Side-chain swaps in a nanobody designed against UniProt O13800

The target was the protein with UniProt accession O13800, possibly a single domain of it.

Target sequence: MNQVTQFSGNSANLMLYWILKSYYSRFDRIMWIDTLGTFNPAALPLPCLEKTMLVRSFDAQGLKDAVDELESNLKSSEDQAYALCIDSFSNPIGLLMAQGNISFAHAFMMTLGRKCRILTRKFRLAVYLSTSLVYIKQLHLSKPALGNSWPFCLDHSYILEDQQHNKCLVHCNQSRKDLLGCSQLFLLLKGSFTHEYLTIDFYNGTPVSVSSKLHVSPSLYHSSTLNSPS

Starting nanobody (VHH), numbered sequentially along the chain: DVQLVESGGGLVQPGGSLRLSCAASGRTFSSYAVGWFRQAPGKEREFIGAISGSGGSTYYAVSEKGRFTISRDNSKNTLYLQMNSLRPEDTAVYYCAAGRYTSAYTESEYDYWGQGTLVTVSS

In silico complex, binder last:
Amino acid sequence: MNQVTQFSGNSANLMLYWILKSYYSRFDRIMWIDTLGTFNPAALPLPCLEKTMLVRSFDAQGLKDAVDELESNLKSSEDQAYALCIDSFSNPIGLLMAQGNISFAHAFMMTLGRKCRILTRKFRLAVYLSTSLVYIKQLHLSKPALGNSWPFCLDHSYILEDQQHNKCLVHCNQSRKDLLGCSQLFLLLKGSFTHEYLTIDFYNGTPVSVSSKLHVSPSLYHSSTLNSPS
Amino acid sequence: DVQLVESGGGLVQPGGSLRLSCAASGRTFSSYAVGWFRQAPGKEREFIGAISGSGGSTYYAVSEKGRFTISRDNSKNTLYLQMNSLRPEDTAVYYCAAGRYTSAYTESEYDYWGQGTLVTVSS
């Protein structure tokens, strides 16, 4: 709650469904912004769907309009707990960048990200968003999209790495909590996560349990820039 | 008095598709959110979805599970509702509404209403 949390990777949208399935009873209202047209209502329980407003926004302006609408709803709903899920945040920004004006696209992105963060501080709002990974050929690693300034809009960032045997490793890439380098192993069965262990409370962004059967070393991602020994 | 007129209703078989139109007249509705509601016999009117004044976002109650698509043509002042995979449960009077807010939650935020168009889904 009161935080902006990012999930990056091919399975990031499945993590958003898992979060809602796990925590929907803690929210009074849910807004799901679908920028890809891929929202799957079968992934969520009916009581969760009944609280959920689906917003389809296929460009950057549509994404901004949806966040402005959320702000209006927050102002009129004084004590309600909200979740905002954005799947995917990176797609409409990437399309805006592809139009050729990178400086404008970057400023638009940063303005929108700062707004989301400010809203989480002013209201009872949790923001969960998905982004793609970008492969950096020179380093043989992937890192979250949207460049080096984007993380300043986030409280937490997690990288999802698909594993063999229908598993997905969720690695903490950035946290304002004492979670950096912590990891959770999820079982990805039939396009849905089931947890083996919950060591992070994604509602509060704090450790729920200190026990974990898997503590993945930073070298699993081989991301020297993200796991610098400094 | 009503500046919103729905059309395109009628009888359709289960599994079929139908496209409803809502023609707006009077002042420019590019600054207004426009939405679709329906009322089945013996039930309360329910929100289907809306589109923002800019047209950049569409809002849906998730009960349709993605079968319906809302679009807007500001050059024609027309709102559309594309309905696919229709079921007998979709039988209702369909209303178009316009308001100053893009709220998806309450009828009271919509100031202008059409008279409705009947959709019947029956074999």
């Amino acid at each position: 709650m009161n935080q902006v949390t990012q999930f990056s990777g091919n399975s990031a949208n499945l993590m958003l469904y898992w979060i809602l399935k796990s925590y929907y009873s803690r929210f009074d209202r849910i807004m799901w912004i679908d920028t890809l047209g891929t929202f799957n209502p079968a992934a969520l329980p009916l009581p969760c769907l009944e609280k959920t407003m689906l917003v389809r926004s296929f460009d950057a302006q549509g994404l901004k309009d949806a966040v402005d609408e959320l702000e209006s709803n927050l102002k009129s709903s004084e004590d309600q707990a909200y979740a905002l899920c954005i799947d995917s945040f990176s797609n409409p920004i990437g399309l805006l960048m592809a139009q050729g004006n990178i400086s404008f696209a970057h400023a638009f992105m940063m303005t929108l990200g700062r707004k989301c963060r400010i809203l989480t501080r002013k209201f009872r709002l949790a923001v969960y968003l998905s982004t793609s990974l970008v492969y950096i050929k020179q380093l043989h690693l992937s890192k979250p999209a949207l460049g080096n300034s984007w993380p300043f809009c986030l409280d937490h960032s997690y990288i999802l790495e698909d594993q063999q045997h229908n598993k997905c490793l969720v690695h903490c890439n950035q946290s304002r909590k004492d979670l950096l380098g912590c990891s959770q192993l999820f079982l990805l069965l039939k396009g849905s996560f089931t947890h083996e262990y919950l060591t992070i409370d994604f509602y509060n962004g704090t450790p729920v349990s200190v026990s974990s059967k898997l503590h993945v070393s930073p070298s699993l991602y081989h991301s020297s820039t993200l796991n610098s020994p400094s | 008095d009503v500046q919103l007129v729905e059309s395109g209703g009628g009888l359709v078989q289960p599994g079929g598709s139908l496209r409803l139109s809502c023609a707006a007249s009077g002042r420019t509705f590019s600054s207004y959110a426009v939405g679709w509601f329906r009322q089945a016999p013996g039930k309360e009117r329910e929100f289907i979805g809306a589109i923002s004044g800019s047209g950049g976002s569409t809002y849906y109650a998730v009960s349709e599970k993605g079968r319906f698509t809302i679009s807007r043509d500001n050059s024609k002042n027309t709102l559309y509702l594309q309905m696919n995979s229709l079921r007998p449960e979709d039988t209702a009077v369909y209303y178009c509404a316009a308001g100053r807010y893009t709220s998806a939650y309450t009828e009271s935020e919509y100031d202008y209403w059409g008279q409705g168009t009947l959709v019947t889904v029956s074999s």

All structures and outcomes described here were predicted by a model, and none was measured in an experiment.

The first variant made the swap T58E in CDR2, and computed binding went down sharply from the starting design. Binder T58 had formed a backbone-to-backbone hydrogen bond with target R56. With glutamate there, the nanobody could not be placed reliably on the target. A backbone bond needs no particular side chain, so the old contact did not explain the drop. The starting design remained the current lead.

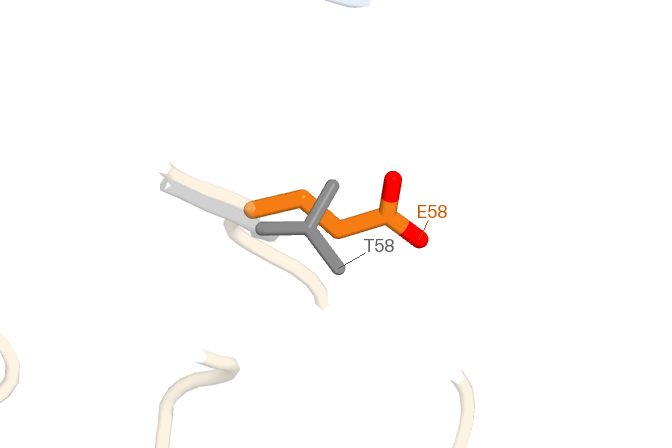
T58E with the old binder laid onto the new pose, the old side chain gray and the new one orange; target residues, blue in close-ups, are too distant to appear here. In every panel, a dashed line is a polar contact in that particular model; some don't hold up in repeat predictions, and the text doesn't count them.

Y105V, in CDR3, scored below the current lead. The tyrosine had rested against target R29, M53 and N73, while the valine variant had no dependable pose. A short, branched side chain probably could not cover the surface reached by the aromatic ring. Y105 was kept.

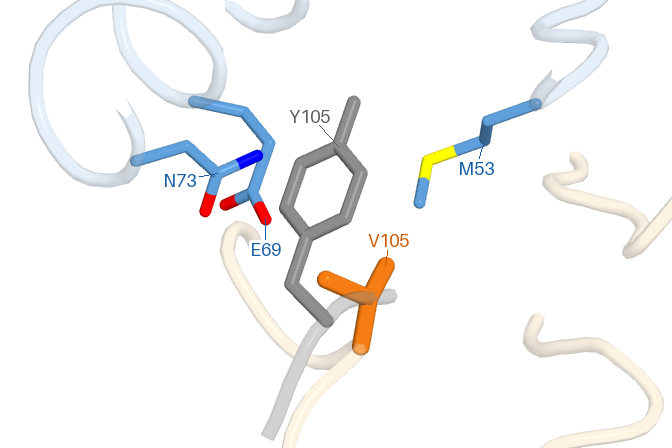
Y105V with target M53, E69 and N73, the old binder laid onto the new pose.

With G56N+K65Y, in CDR2 and the framework respectively, the modelled interface improved. Binder G56 had only grazed target R56 through D59, G62 and D65, and asparagine did the same while also brushing Q61. At binder position 65, lysine and tyrosine both lay against target P41. An aromatic ring can sit well on a proline, which may have helped, but the contacts changed little and neither swap was tested alone. Both were carried forward.

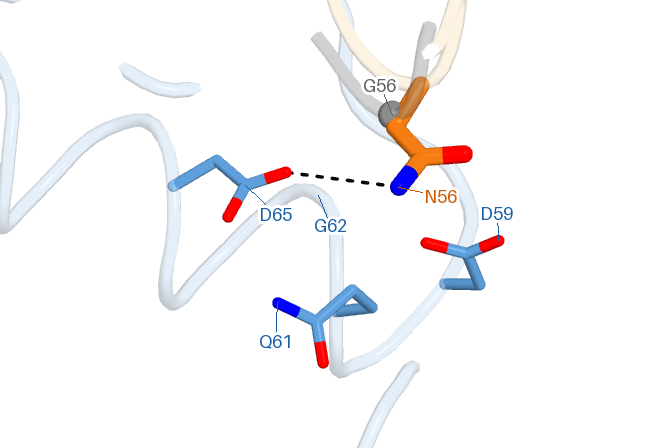
G56N beside target D59, Q61, G62 and D65.

S57T+V62L again paired a CDR2 swap with a framework swap, and computed binding went up. Binder T57 kept the serine's hydrogen bond to target S57 and added packing against it, although a bond to the backbone of target G62 was gone. Binder L62 occupied the same largely hydrophobic patch as the valine, formed by target F39, L49, T52 and L54, and gained a backbone-to-backbone hydrogen bond with T52. The longer leucine may have filled this patch better, though the gain belonged to the pair. This variant became the current lead.

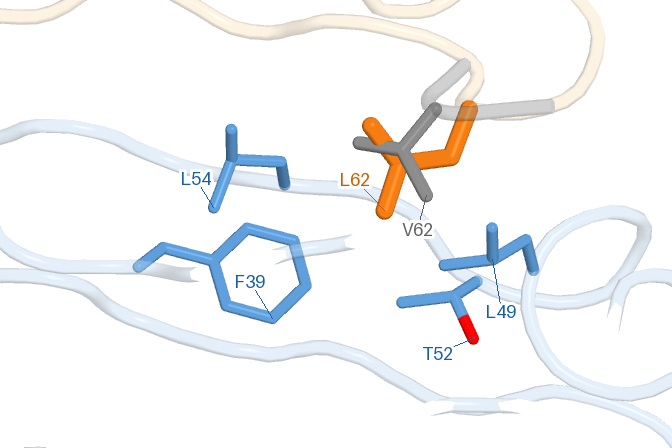
V62L among target F39, L49, T52 and L54.

The CDR2 variant T58E+Y59F scored below the current lead. Binder E58 retained the backbone bond to target R56 and leaned against R56 and F58. Binder F59 kept the tyrosine's contacts with target M53 and V55 and also reached E69. Elsewhere, the gains included hydrogen bonds from binder N56 to target F58 and from binder Y101 to target D65, but binder T57 lost its bond to target S57. With so much gained, the contacts gave no clear reason for the decline. The pair was set aside.

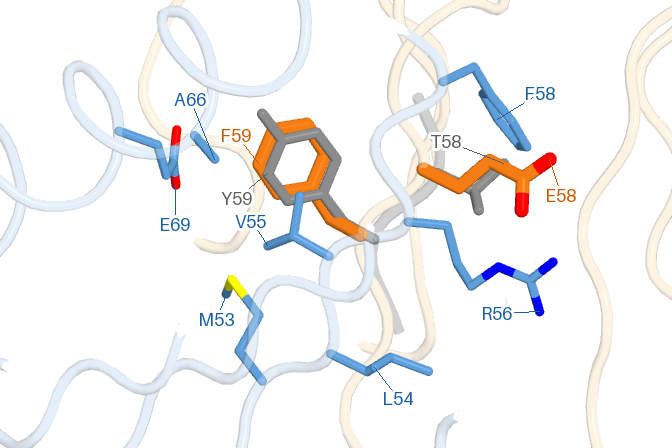
T58E+Y59F with target M53, L54, V55, R56, F58, A66 and E69.

Computed binding also went down with T106M in CDR3. Neither threonine nor methionine held a steady contact with the target. Binder T102 gained hydrogen bonding to target S72, while framework F47 lost its contact with target M53. The effect was presumably indirect, perhaps through a change in how the loop sat, and T106 stayed.

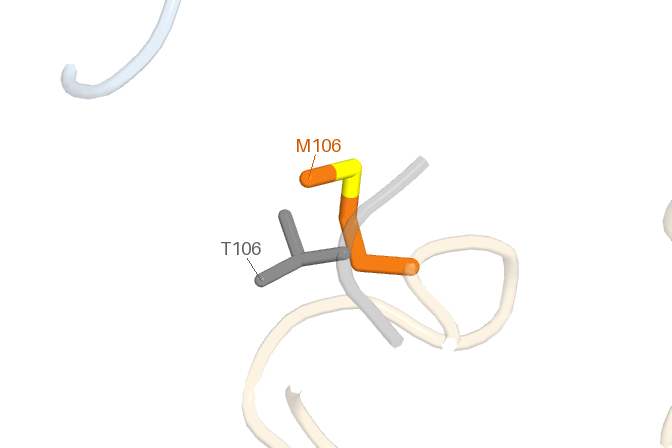
T106M, with no target residue near enough to be drawn.

The next variant combined a CDR2 reversion with two CDR3 swaps, N56G+S103T+E109D, and the modelled interface deteriorated. Binder S103 had only skimmed target E69 and N73, whereas threonine hydrogen-bonded to both and pressed against M31 and E69. Binder position 56 remained in marginal contact, and position 109 had no stable partner before or after. The richer contacts did not account for the result. Glycine may have loosened CDR2, but no swap was isolated, and none was kept.

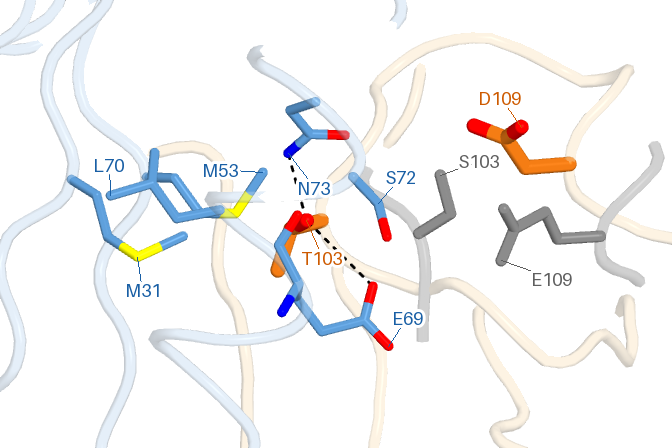
S103T+E109D with target M31, M53, E69, L70, S72 and N73.

S52T+T58E+T106F+E107Y, spread over CDR2 and CDR3, scored below the current lead. Binder E58 added a salt bridge to its backbone bond with target R56, and F106 reached target R29 and N73, where threonine had made no lasting contact. Binder positions 52 and 107 stayed unengaged. Other CDR3 residues picked up contacts, but binder F47 again came away from target M53. That loss may have mattered more than the new salt bridge, since exposed charge pairs often contribute little in water. The current lead was unchanged.

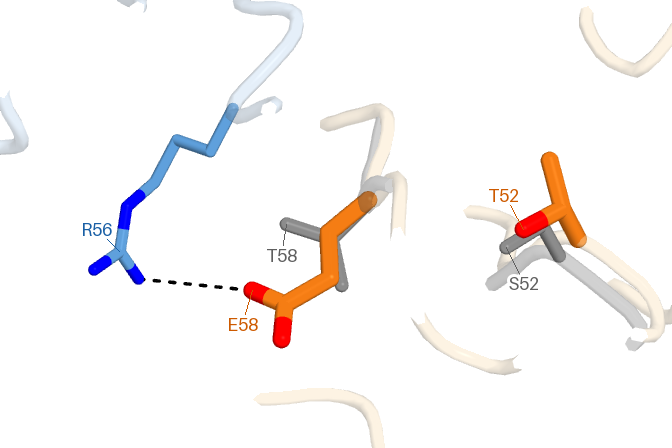
S52T+T58E with target R56.

With T58E+Y59F+Y65K+S103R+E107Y, spanning CDR2, the framework and CDR3, computed binding went up. Binder R103 replaced the serine's glancing contacts with a salt bridge to target E69, and Y107 settled against target N73, where glutamate had found no steady partner. Binder F59 added target E69 to its contacts with M53 and V55, while E58 simply kept the backbone bond to target R56. The restored binder K65 lay against target L46, giving up the tyrosine's contacts with P41 and L54 and its hydrogen bond to R56.

Because T58E+Y59F had lowered computed binding in the same background, the gain probably depended on the other swaps or on the combination. Placing arginine opposite an acidic helix residue was a plausible contributor, but it was not tested separately. All five swaps passed into the current lead.

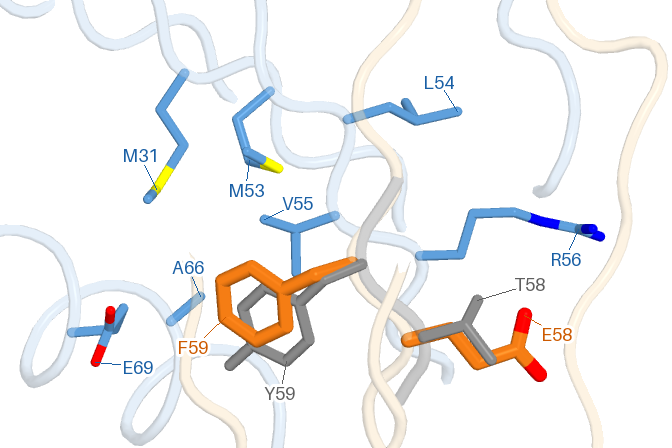
T58E+Y59F with target M31, M53, L54, V55, R56, A66 and E69.

N56Q+E58M, both in CDR2, scored slightly below the current lead. Where asparagine had only brushed the surface, binder Q56 made a backbone hydrogen bond with target F58 and touched D59. Binder M58 kept the backbone bond to target R56 and laid its side chain along R56 and F58. However, binder R103 lost its salt bridge to target E69 and sat near the like-charged target K64. That poorer charge pairing may have offset the added packing. Neither swap was adopted.

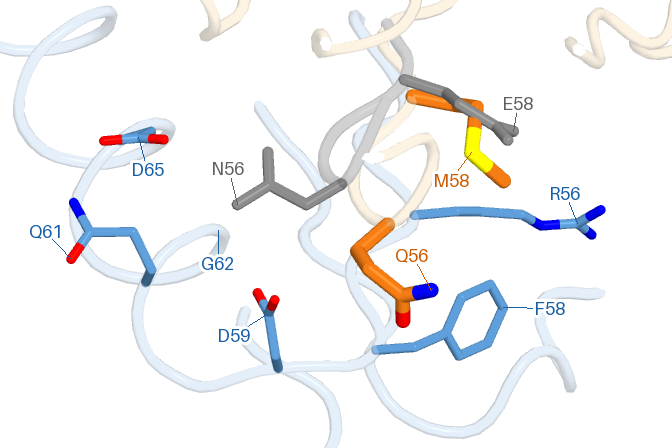
N56Q+E58M with target R56, F58, D59, Q61, G62 and D65.

The modelled interface deteriorated with S54R+L62V+S108E. In CDR2, the previously unengaged position 54 gained a salt bridge to target D65, while position 108 in CDR3 still made no steady contact. Framework V62 touched the same patch as leucine but lacked the backbone bond to target T52, and binder K65 left target L46. This fitted a preference for leucine at position 62, although the two new charges could also have contributed. The variant was dropped.

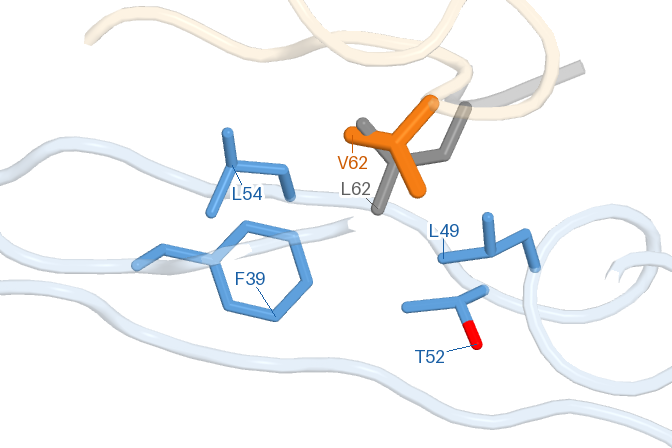
L62V among target F39, L49, T52 and L54.

G53S+T106F, in CDR2 and CDR3, sent computed binding down. In the current lead, binder T106 now sat against target M53 and hydrogen-bonded to E69 through both backbone and side chain. Phenylalanine, which has no hydroxyl, merely grazed target N73 and S76. Binder position 53 had no stable contact either way. The binder also lost the R103 salt bridge, the L62 backbone bond and the F47 contact, despite some gains in CDR2. The bulky ring may have displaced CDR3, and neither swap was retained.

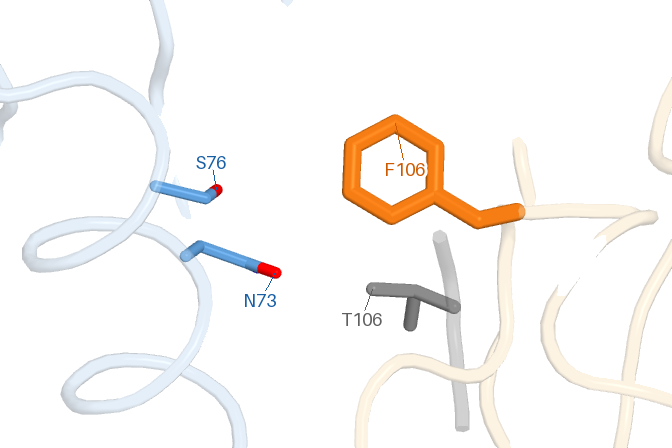
T106F with target N73 and S76, the old binder laid onto the new pose.

S54K+T106F, in the same two loops, scored below the current lead. Binder K54, like the serine, found no consistent partner. F106 rested on target N73 in place of the threonine's contacts with M53 and E69. Binder R103 again lost its salt bridge, and F59 parted from target M53. The repeated disruption around target E69 suggested that the shared T106F swap was involved. The current lead stood.

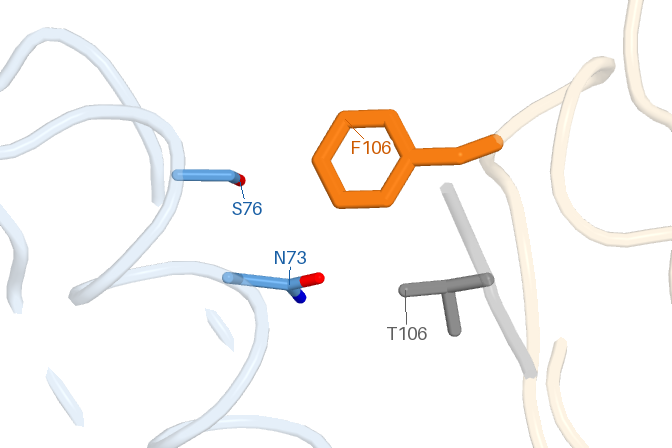
T106F near target N73 and S76, with the old binder superposed on the new pose.

For K65Y+T106F, in the framework and CDR3, computed binding fell steeply. Binder Y65 exchanged the lysine's contact with target L46 for F39, P41 and L54. F106 again traded target M53 and E69 for N73, and the binder lost the R103 salt bridge and the contact between F59 and target M53. Tyrosine at position 65 had been part of an earlier gain, so its effect may have depended on the surrounding sequence. The contacts did not explain the size of the fall, and the pair was discarded.

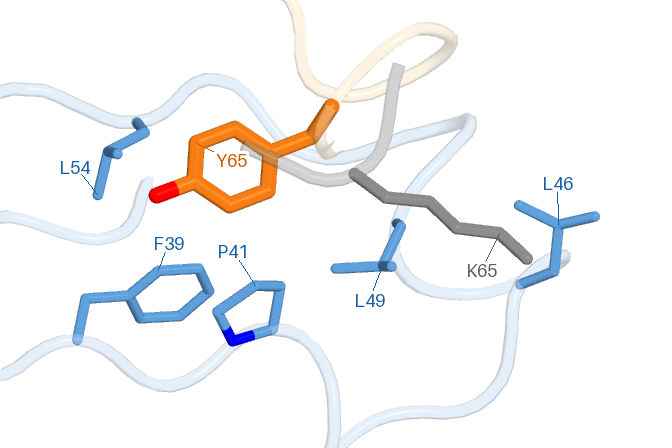
K65Y with target F39, P41, L46, L49 and L54.

The best design overall came from the variant T58E+Y59F+Y65K+S103R+E107Y. It differed from the start by G56N+S57T+T58E+Y59F+V62L+S103R+E107Y, scored far above it, and had a confidently predicted interface.

Final sequence: DVQLVESGGGLVQPGGSLRLSCAASGRTFSSYAVGWFRQAPGKEREFIGAISGSGNTEFYALSEKGRFTISRDNSKNTLYLQMNSLRPEDTAVYYCAAGRYTRAYTYSEYDYWGQGTLVTVSS

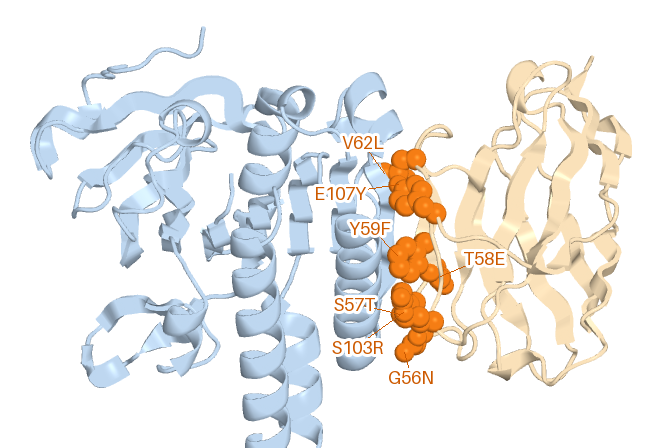
The whole final complex, with the target pale blue, the binder pale orange and the side chains that differ from the start as orange spheres.

Against this target, the predictions favored a binder that followed the strand from T52 to R56, with binder positions 58, 60 and 62 making backbone hydrogen bonds to target R56, L54 and T52 respectively. Hydrophobic side chains accompanied that pairing: binder F47 and an aromatic residue at 59 over target M53, Y60 against target L54 and R56, and leucine at 62 in the patch around target F39 and L49. The preferred side chains at binder positions 58 and 65 appeared to depend on context.

In CDR3, the predictions favored arginine at 103 and a small, hydroxyl-bearing threonine at 106, both engaging target E69, together with tyrosine at 107 against target N73. Much of this support came from combined swaps. They disfavored shrinking binder Y105 to valine, introducing T58E alone, and placing methionine or phenylalanine at 106. Extra contacts elsewhere did not raise computed binding in any variant that gave up packing against target M53 or the salt bridge to target E69.